# Side-chain swaps in a minibinder designed against the carbon storage regulator

The target was the bacterial carbon storage regulator, a member of a family of small RNA-binding proteins. The site was a patch of β-strands and adjoining loops, offering hydrophobic side chains, exposed backbone and a few charges. All structures and binding outcomes described here were computed, and none was measured in an assay.

Target sequence: MQNTDKIKVVTESGQSLEVLVTSISAEAIWVLIGEGPHSSKCKLEPTRNGLAYAGSIMGREIIYQRSVKNVREELAQKGQGGASHRWKR

Starting minibinder (73 residues): SPESSEERENRRNRRRLFRMIRYLFRRIAKKDSPKSRRLAKRLRRIRKKLKSGKTDPFDIFLELQDVYAELNQ

Folding the sequences together gives this model.
């Protein structure tokens, strides 16, 4: 099964959720929250300082605490080597 | 007055949550067990919270995901 990686995102209240990454680029990380027919798709975009990705689910902000630079570096590594690569959680 | 984008998104989110509740009641109705009766009671409480509008839709979503997960155990 390809691209089944899960990452952790946090809300402003400190709640942690595991979400499924469905696609990733330096400009956007798309995630699926929840399971089954009523799961929710969410776009995470870089924050202004580039140290995280932010989006919202049901009106609540969620944050993936990973920098754009780190995401770019991992994408470049994955494209170069073709080796198995896991996203950081 | 025209509805803001935030108000429209909130209404959309509430409709999604009601649809999820309806789906879960349908799943539960296929069984008659202590588990099913407990989940139905919990789901009625969640529906009351959603109808009242006083509970954050995000918290309702998480509660419903917990019900879905338990139903599939």
């Amino acid at each position: 099964m390809q691209n089944t990686d899960k990452i952790k995102v946090v809300t402003e209240s400190g709640q942690s959720l595991e979400v499924l990454v469905t696609s990733i680029s330096a400009e956007a990380i798309w995630v699926l929250i929840g399971e089954g027919p009523h799961s929710s798709k969410c776009k995470l975009e870089p924050t202004r300082n580039g140290l995280a990705y932010a989006g919202s689910i049901m009106g609540r902000e969620i944050i993936y605490q990973r920098s754009v630079k780190n995401v770019r570096e991992e994408l470049a590594q994955k494209g170069q080597g073709g080796a198995s690569h896991r996203w950081k959680r | 007055s025209p509805e803001s984008s935030e108000e429209r998104e909130n209404r959309r989110n509430r409709r999604r949550l009601f649809r999820m509740i309806r789906y879960l009641f349908r799943r539960i109705a296929k069984k008659d067990s202590p588990k099913s009766r407990r989940l139905a009671k919990r789901l009625r409480r969640i529906r009351k919270k959603l109808k009242s509008g006083k509970t954050d839709p995000f918290d309702i979503f998480l509660e419903l995901q917990d019900v879905y997960a338990e139903l599939n155990q």

The binder approached the site with its first and third helices. From helix 1, Asn13, Arg16 and Leu17 gathered around target Met58, while Met20 and Tyr23 lay against target His38. From helix 3, Phe58 met target Thr11, Leu17, Ile57 and Arg60, Phe61 met target Ile33, Ser40 and Met58, and Gln65 and Tyr68 followed the target loop from Gly34 to Pro37. Every swap was made in the binder, and each variant was compared with the parent, the best design at that point.

## p.Arg16His + p.Asp56Ser

Computed binding went up with p.Arg16His + p.Asp56Ser. In helix 1, Arg16 had hydrogen-bonded to target Ser40 and the Ser39 backbone. His16 instead bonded to the backbone of target His38 and rested against that residue, while still touching Met58. In the loop before helix 3, Ser56 replaced the salt bridge from Asp56 to target Arg60 with a hydrogen bond. A compact ring may suit the space beside His38, but neither swap was tested alone. Both were carried forward.

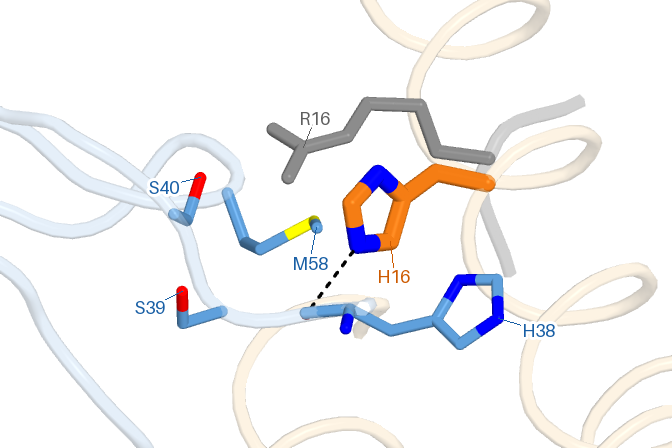
The p.Arg16His swap near target His38, Ser39, Ser40 and Met58, with the old side chain in gray, the new one in orange and target residues in blue. These views use one predicted model apiece and draw its polar contacts as dashes; only those that persist from model to model count as bonds in the text.

## p.Asn13Asp

The helix 1 swap p.Asn13Asp was predicted to be neutral. Aspartate, nearly identical to asparagine in shape, kept the contact with target Met58. A salt bridge appeared between binder Asp59 and target Arg60 without evident benefit, and the parent was retained.

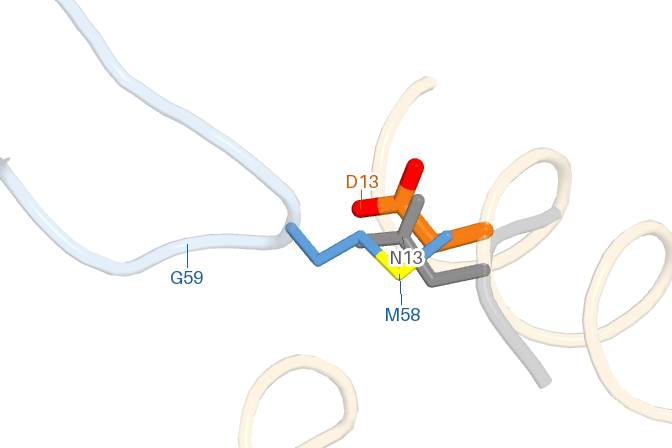
The p.Asn13Asp swap beside target Met58 and Gly59.

## p.Met20Leu

With p.Met20Leu, predicted affinity was lower. Methionine had reached from helix 1 to lie against target His38, whereas leucine only grazed it, and binder Phe61 lost contact with target Ser40. The shorter, branched side chain probably covered the imidazole less well. The swap was discarded.

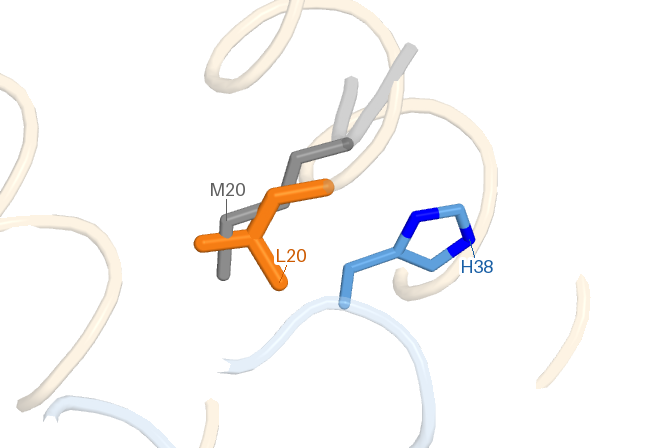
The p.Met20Leu swap beside target His38.

## p.Tyr68Val

Near the end of helix 3, p.Tyr68Val was expected to reduce affinity. Tyrosine had spanned target Glu35, Gly36 and Pro37, but valine reached only Glu35. Binder Gln65 also lost its contact with target Gly34 and its hydrogen bond to the Glu35 backbone. New polar links from binder Arg27 and Asn72 to Glu35 did not compensate. A short, nonpolar side chain seemed to hold this loop poorly, and Tyr68 stayed.

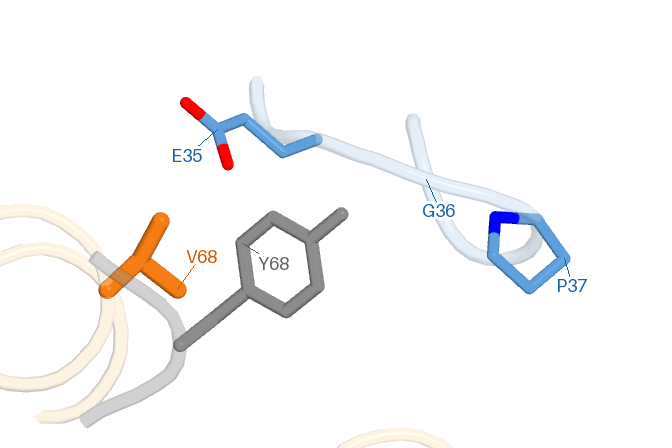
The p.Tyr68Val swap against target Glu35, Gly36 and Pro37.

## p.Asp59Ile

Computed binding was essentially unchanged by p.Asp59Ile. In the parent, this helix 3 aspartate merely brushed target Arg60, and isoleucine made no lasting contact. The charge apparently contributed little, and the parent stood.

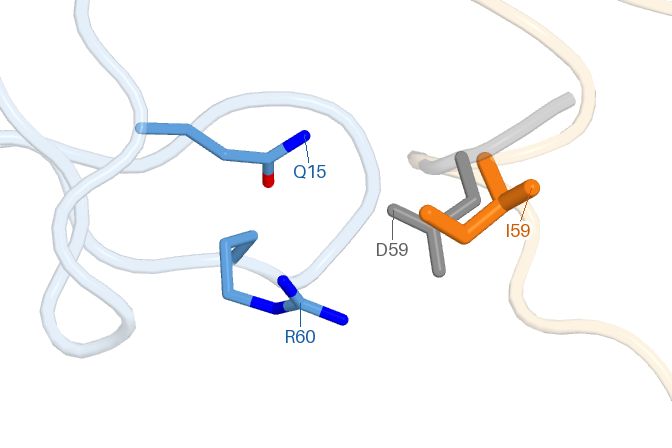
The p.Asp59Ile swap near target Gln15 and Arg60.

## p.Asp59Asn

At the same position, p.Asp59Asn was also predicted to be neutral and was not kept. The uncharged amide made only glancing contact with target Gln15 and Arg60. As in the isoleucine variant, binder Phe58 lost contact with target Met58 at no apparent cost.

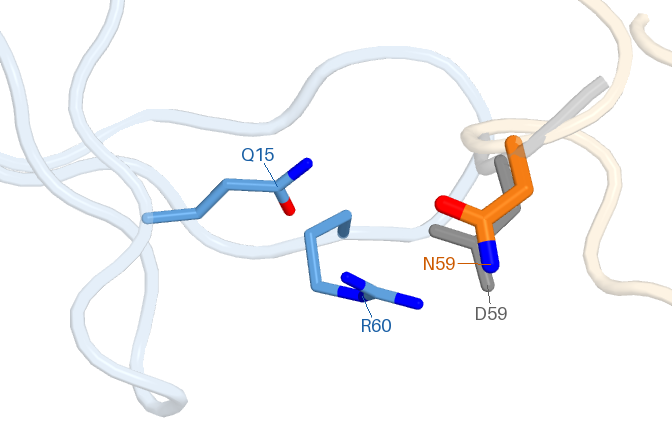
The p.Asp59Asn swap near target Gln15 and Arg60.

## p.Phe58Leu

Predicted affinity was higher with p.Phe58Leu. Near the start of helix 3, leucine kept the contacts with target Leu17, Ile57 and Arg60 but gave up those with Thr11 and Met58, while binder Phe61 gained one with target Gly34. A smaller aliphatic group may have settled more comfortably against the strands than the rigid ring, although the contacts alone did not explain the gain. This variant became the parent.

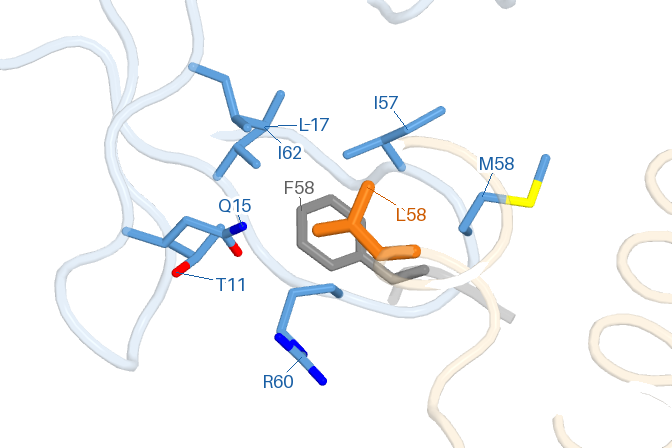
The p.Phe58Leu swap among target Thr11, Gln15, Leu17, Ile57, Met58, Arg60 and Ile62.

## p.Met20Phe

The swap p.Met20Phe was expected to enhance affinity. Like methionine, phenylalanine lay against target His38, although binder Phe61 lost its recent contact with target Gly34. A broad aromatic face plausibly covered the imidazole better, which would also fit the lower predicted affinity with leucine. Phe20 was carried forward.

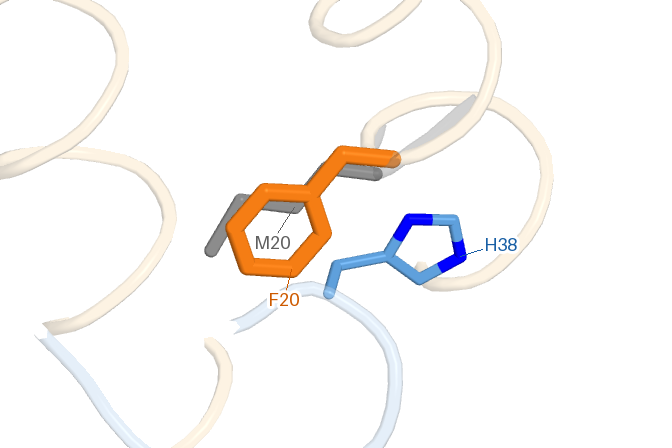
The p.Met20Phe swap beside target His38.

## p.Phe61Tyr

In the middle of helix 3, p.Phe61Tyr left predicted affinity about the same. Phenylalanine had nestled against target Ile33, Ser39, Ser40 and Met58. Tyrosine still rested on Ile33 and Met58, and added hydrogen bonds to Ser40 and to the backbone of Ile33, His38 and Ser40. These bonds may only have repaid the cost of removing water from the hydroxyl. The parent kept Phe61.

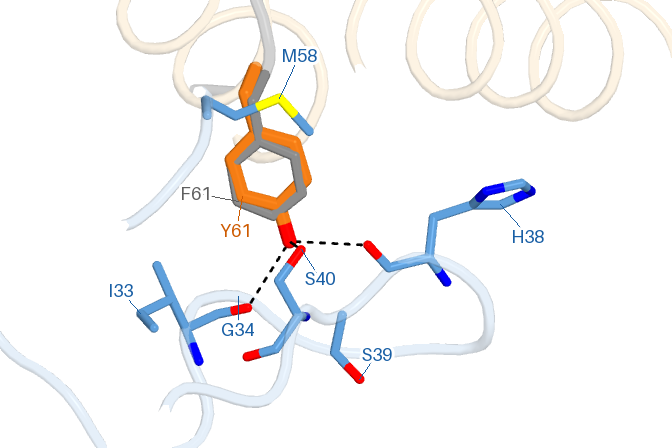
The p.Phe61Tyr swap among target Ile33, Gly34, His38, Ser39, Ser40 and Met58.

## p.Glu63Asp

Shortening a helix 3 acid through p.Glu63Asp was predicted to be neutral. Neither side chain engaged the target in any sustained way, and the swap was not adopted.

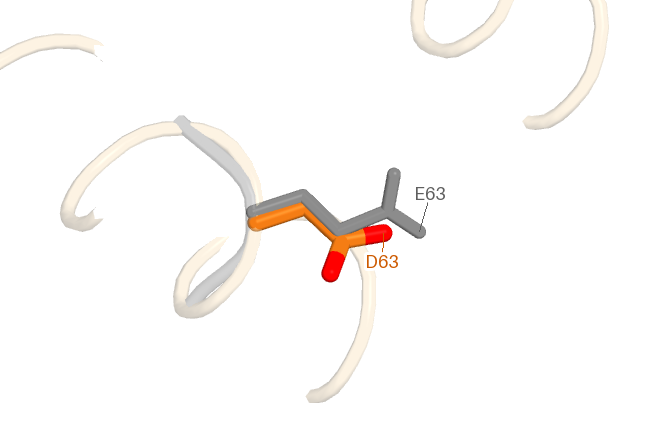
The p.Glu63Asp swap, with no target residue close enough to be drawn.

## p.Leu17Phe + p.Leu58Tyr

Computed binding went down sharply with p.Leu17Phe + p.Leu58Tyr. In the parent, binder Leu17 had touched target Met58, and binder Leu58 had sat on target Leu17, Ile57 and Arg60. The variant could not be placed reliably on the target, so its contacts were unknown. The larger rings may have crowded the hydrophobic center, but neither could be blamed individually. Both were rejected.

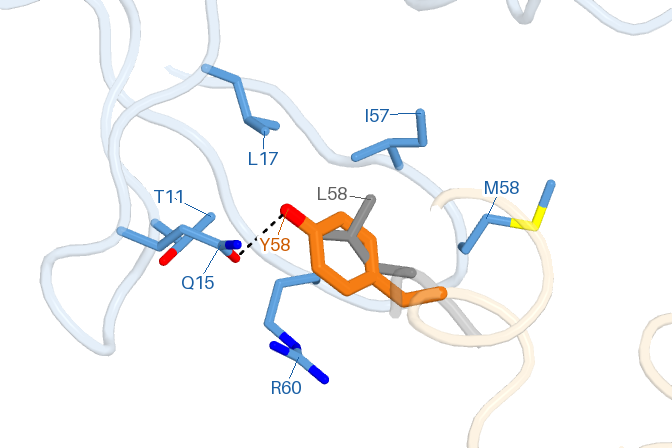
The p.Leu58Tyr swap near target Thr11, Gln15, Leu17, Ile57, Met58 and Arg60.

## p.Asn13Leu

The swap p.Asn13Leu was predicted to be deleterious. Leucine still touched target Met58, which gained contact with binder Leu58 but lost it with binder His16. Since aspartate had been tolerated, the bulkier, nonpolar group may have disturbed the arrangement around the methionine. Asn13 remained.

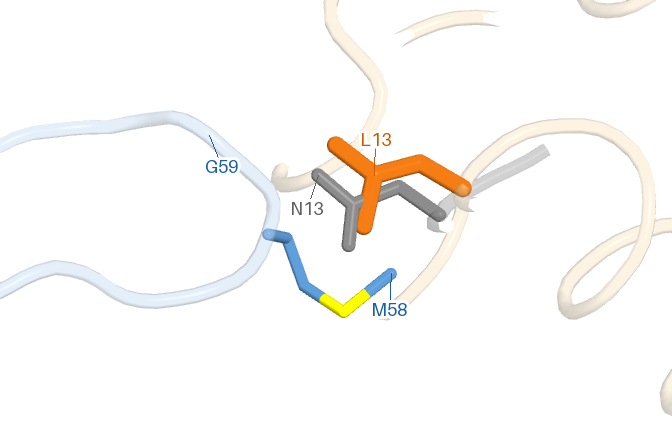
The p.Asn13Leu swap beside target Met58 and Gly59.

## p.Asp66Lys

Reversing a helix 3 charge with p.Asp66Lys made little difference to computed binding. Neither residue held a contact with the target. The hydrogen bond from binder Ser56 to target Arg60 disappeared, which suggested that it was dispensable. The parent was unchanged.

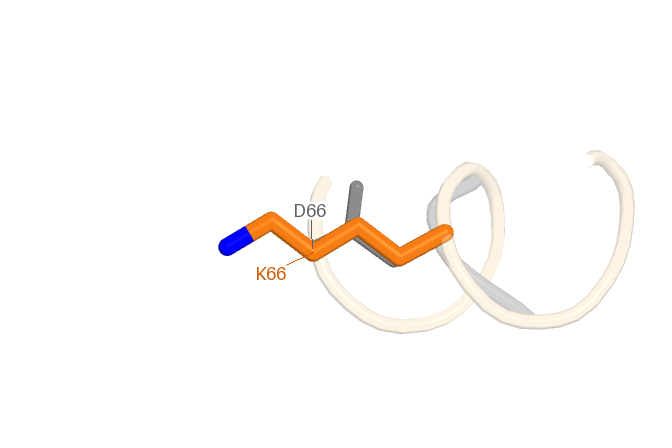
The p.Asp66Lys swap, with no target residue within drawing range.

## p.Glu9Ser

Predicted affinity held level with p.Glu9Ser. Early in helix 1, glutamate had only skimmed target Ser56 and Gly59, and the shorter serine lost even that. The position appeared peripheral, and the swap was set aside.

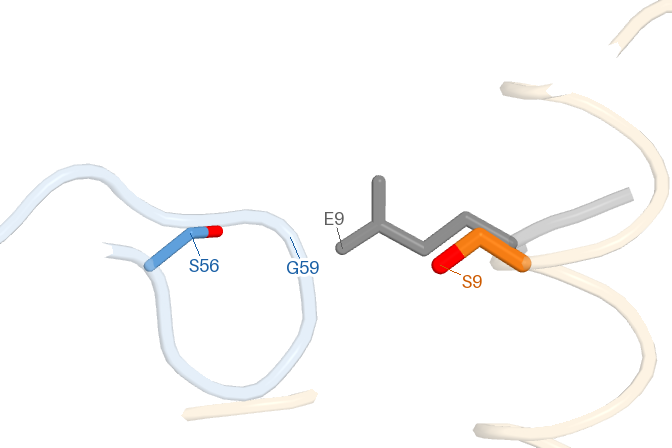
The p.Glu9Ser swap near target Ser56 and Gly59.

## p.Phe61Tyr + p.Tyr68Gln

Together, p.Phe61Tyr + p.Tyr68Gln were predicted to be neutral. Tyr61 formed the same hydrogen bonds as before. Gln68 gave up the ring's contacts along target Glu35 to Pro37 but hydrogen-bonded to the Glu35 backbone. As Tyr61 alone had changed little, glutamine seemed an adequate substitute in this background, perhaps because it could engage the loop in a way valine could not. Neither swap was kept.

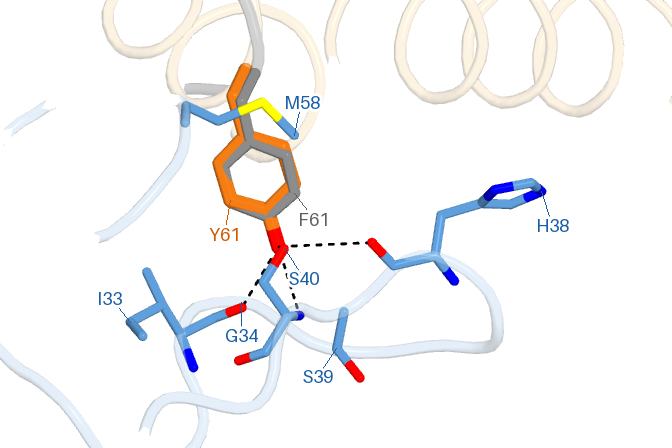
The p.Phe61Tyr swap of this pair among target Ile33, Gly34, His38, Ser39, Ser40 and Met58.

## p.Leu58Lys + p.Leu62Ile

The helix 3 pair p.Leu58Lys + p.Leu62Ile was expected to reduce affinity severely. Both leucines had rested on target Leu17, and no trustworthy model of the new complex emerged. Lysine would have brought a positive charge onto a hydrophobic patch beside target Arg60, while β-branched isoleucine might have fitted the helix less well. Their effects could not be separated, and both were discarded.

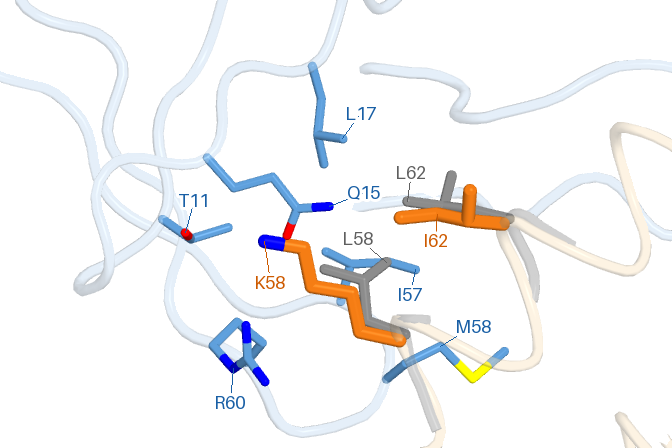
The p.Leu58Lys + p.Leu62Ile variant laid onto the parent's pose, near target Thr11, Gln15, Leu17, Ile57, Met58 and Arg60.

## p.Arg19Ser

With p.Arg19Ser, computed binding stayed where it was. Arginine and serine alike made only marginal contact from helix 1 with target His38, so length and charge seemed unimportant here. The parent was retained.

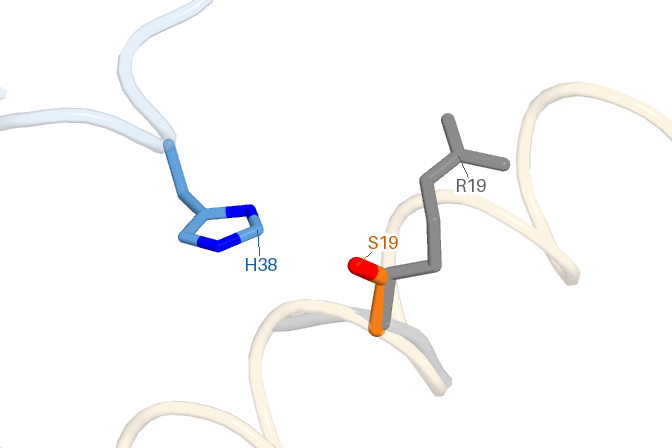
The p.Arg19Ser swap near target His38.

## The resulting design

The best design carried p.Arg16His + p.Met20Phe + p.Asp56Ser + p.Phe58Leu. Its predicted affinity was far higher than that of the starting binder, and its interface was modelled with confidence.

Final sequence: SPESSEERENRRNRRHLFRFIRYLFRRIAKKDSPKSRRLAKRLRRIRKKLKSGKTSPLDIFLELQDVYAELNQ

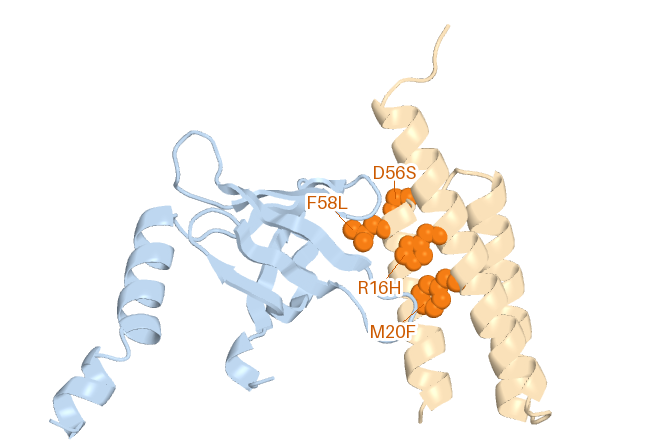
The whole final complex, with the target in pale blue, the binder in pale orange and side chains that differ from the start as orange spheres.

## What the target wants from a binder

The predictions favored a closely fitted hydrophobic center, with binder Leu58 and Leu62 on target Leu17, binder Leu17 on target Met58, and an aromatic ring at position 61 against target Ile33 and Met58. At position 58, leucine was preferred to phenylalanine. The paired swaps that brought larger rings or a lysine into this center were the changes most clearly to avoid.

Against target His38, the predictions favored an aromatic face at position 20, with Tyr23 alongside. His16, bonded to the His38 backbone, was favored jointly with Ser56. Along target Gly34 to Pro37, the preferred designs kept Gln65 on the backbone and had tyrosine at position 68, or glutamine when paired with Tyr61. Position 13 accepted a small polar residue.

Leucine at position 13 or 20 and valine at position 68 were disfavored. Swaps at the peripheral positions 9, 19, 59, 63 and 66 changed little, and extra hydrogen bonds or salt bridges did not by themselves raise predicted affinity.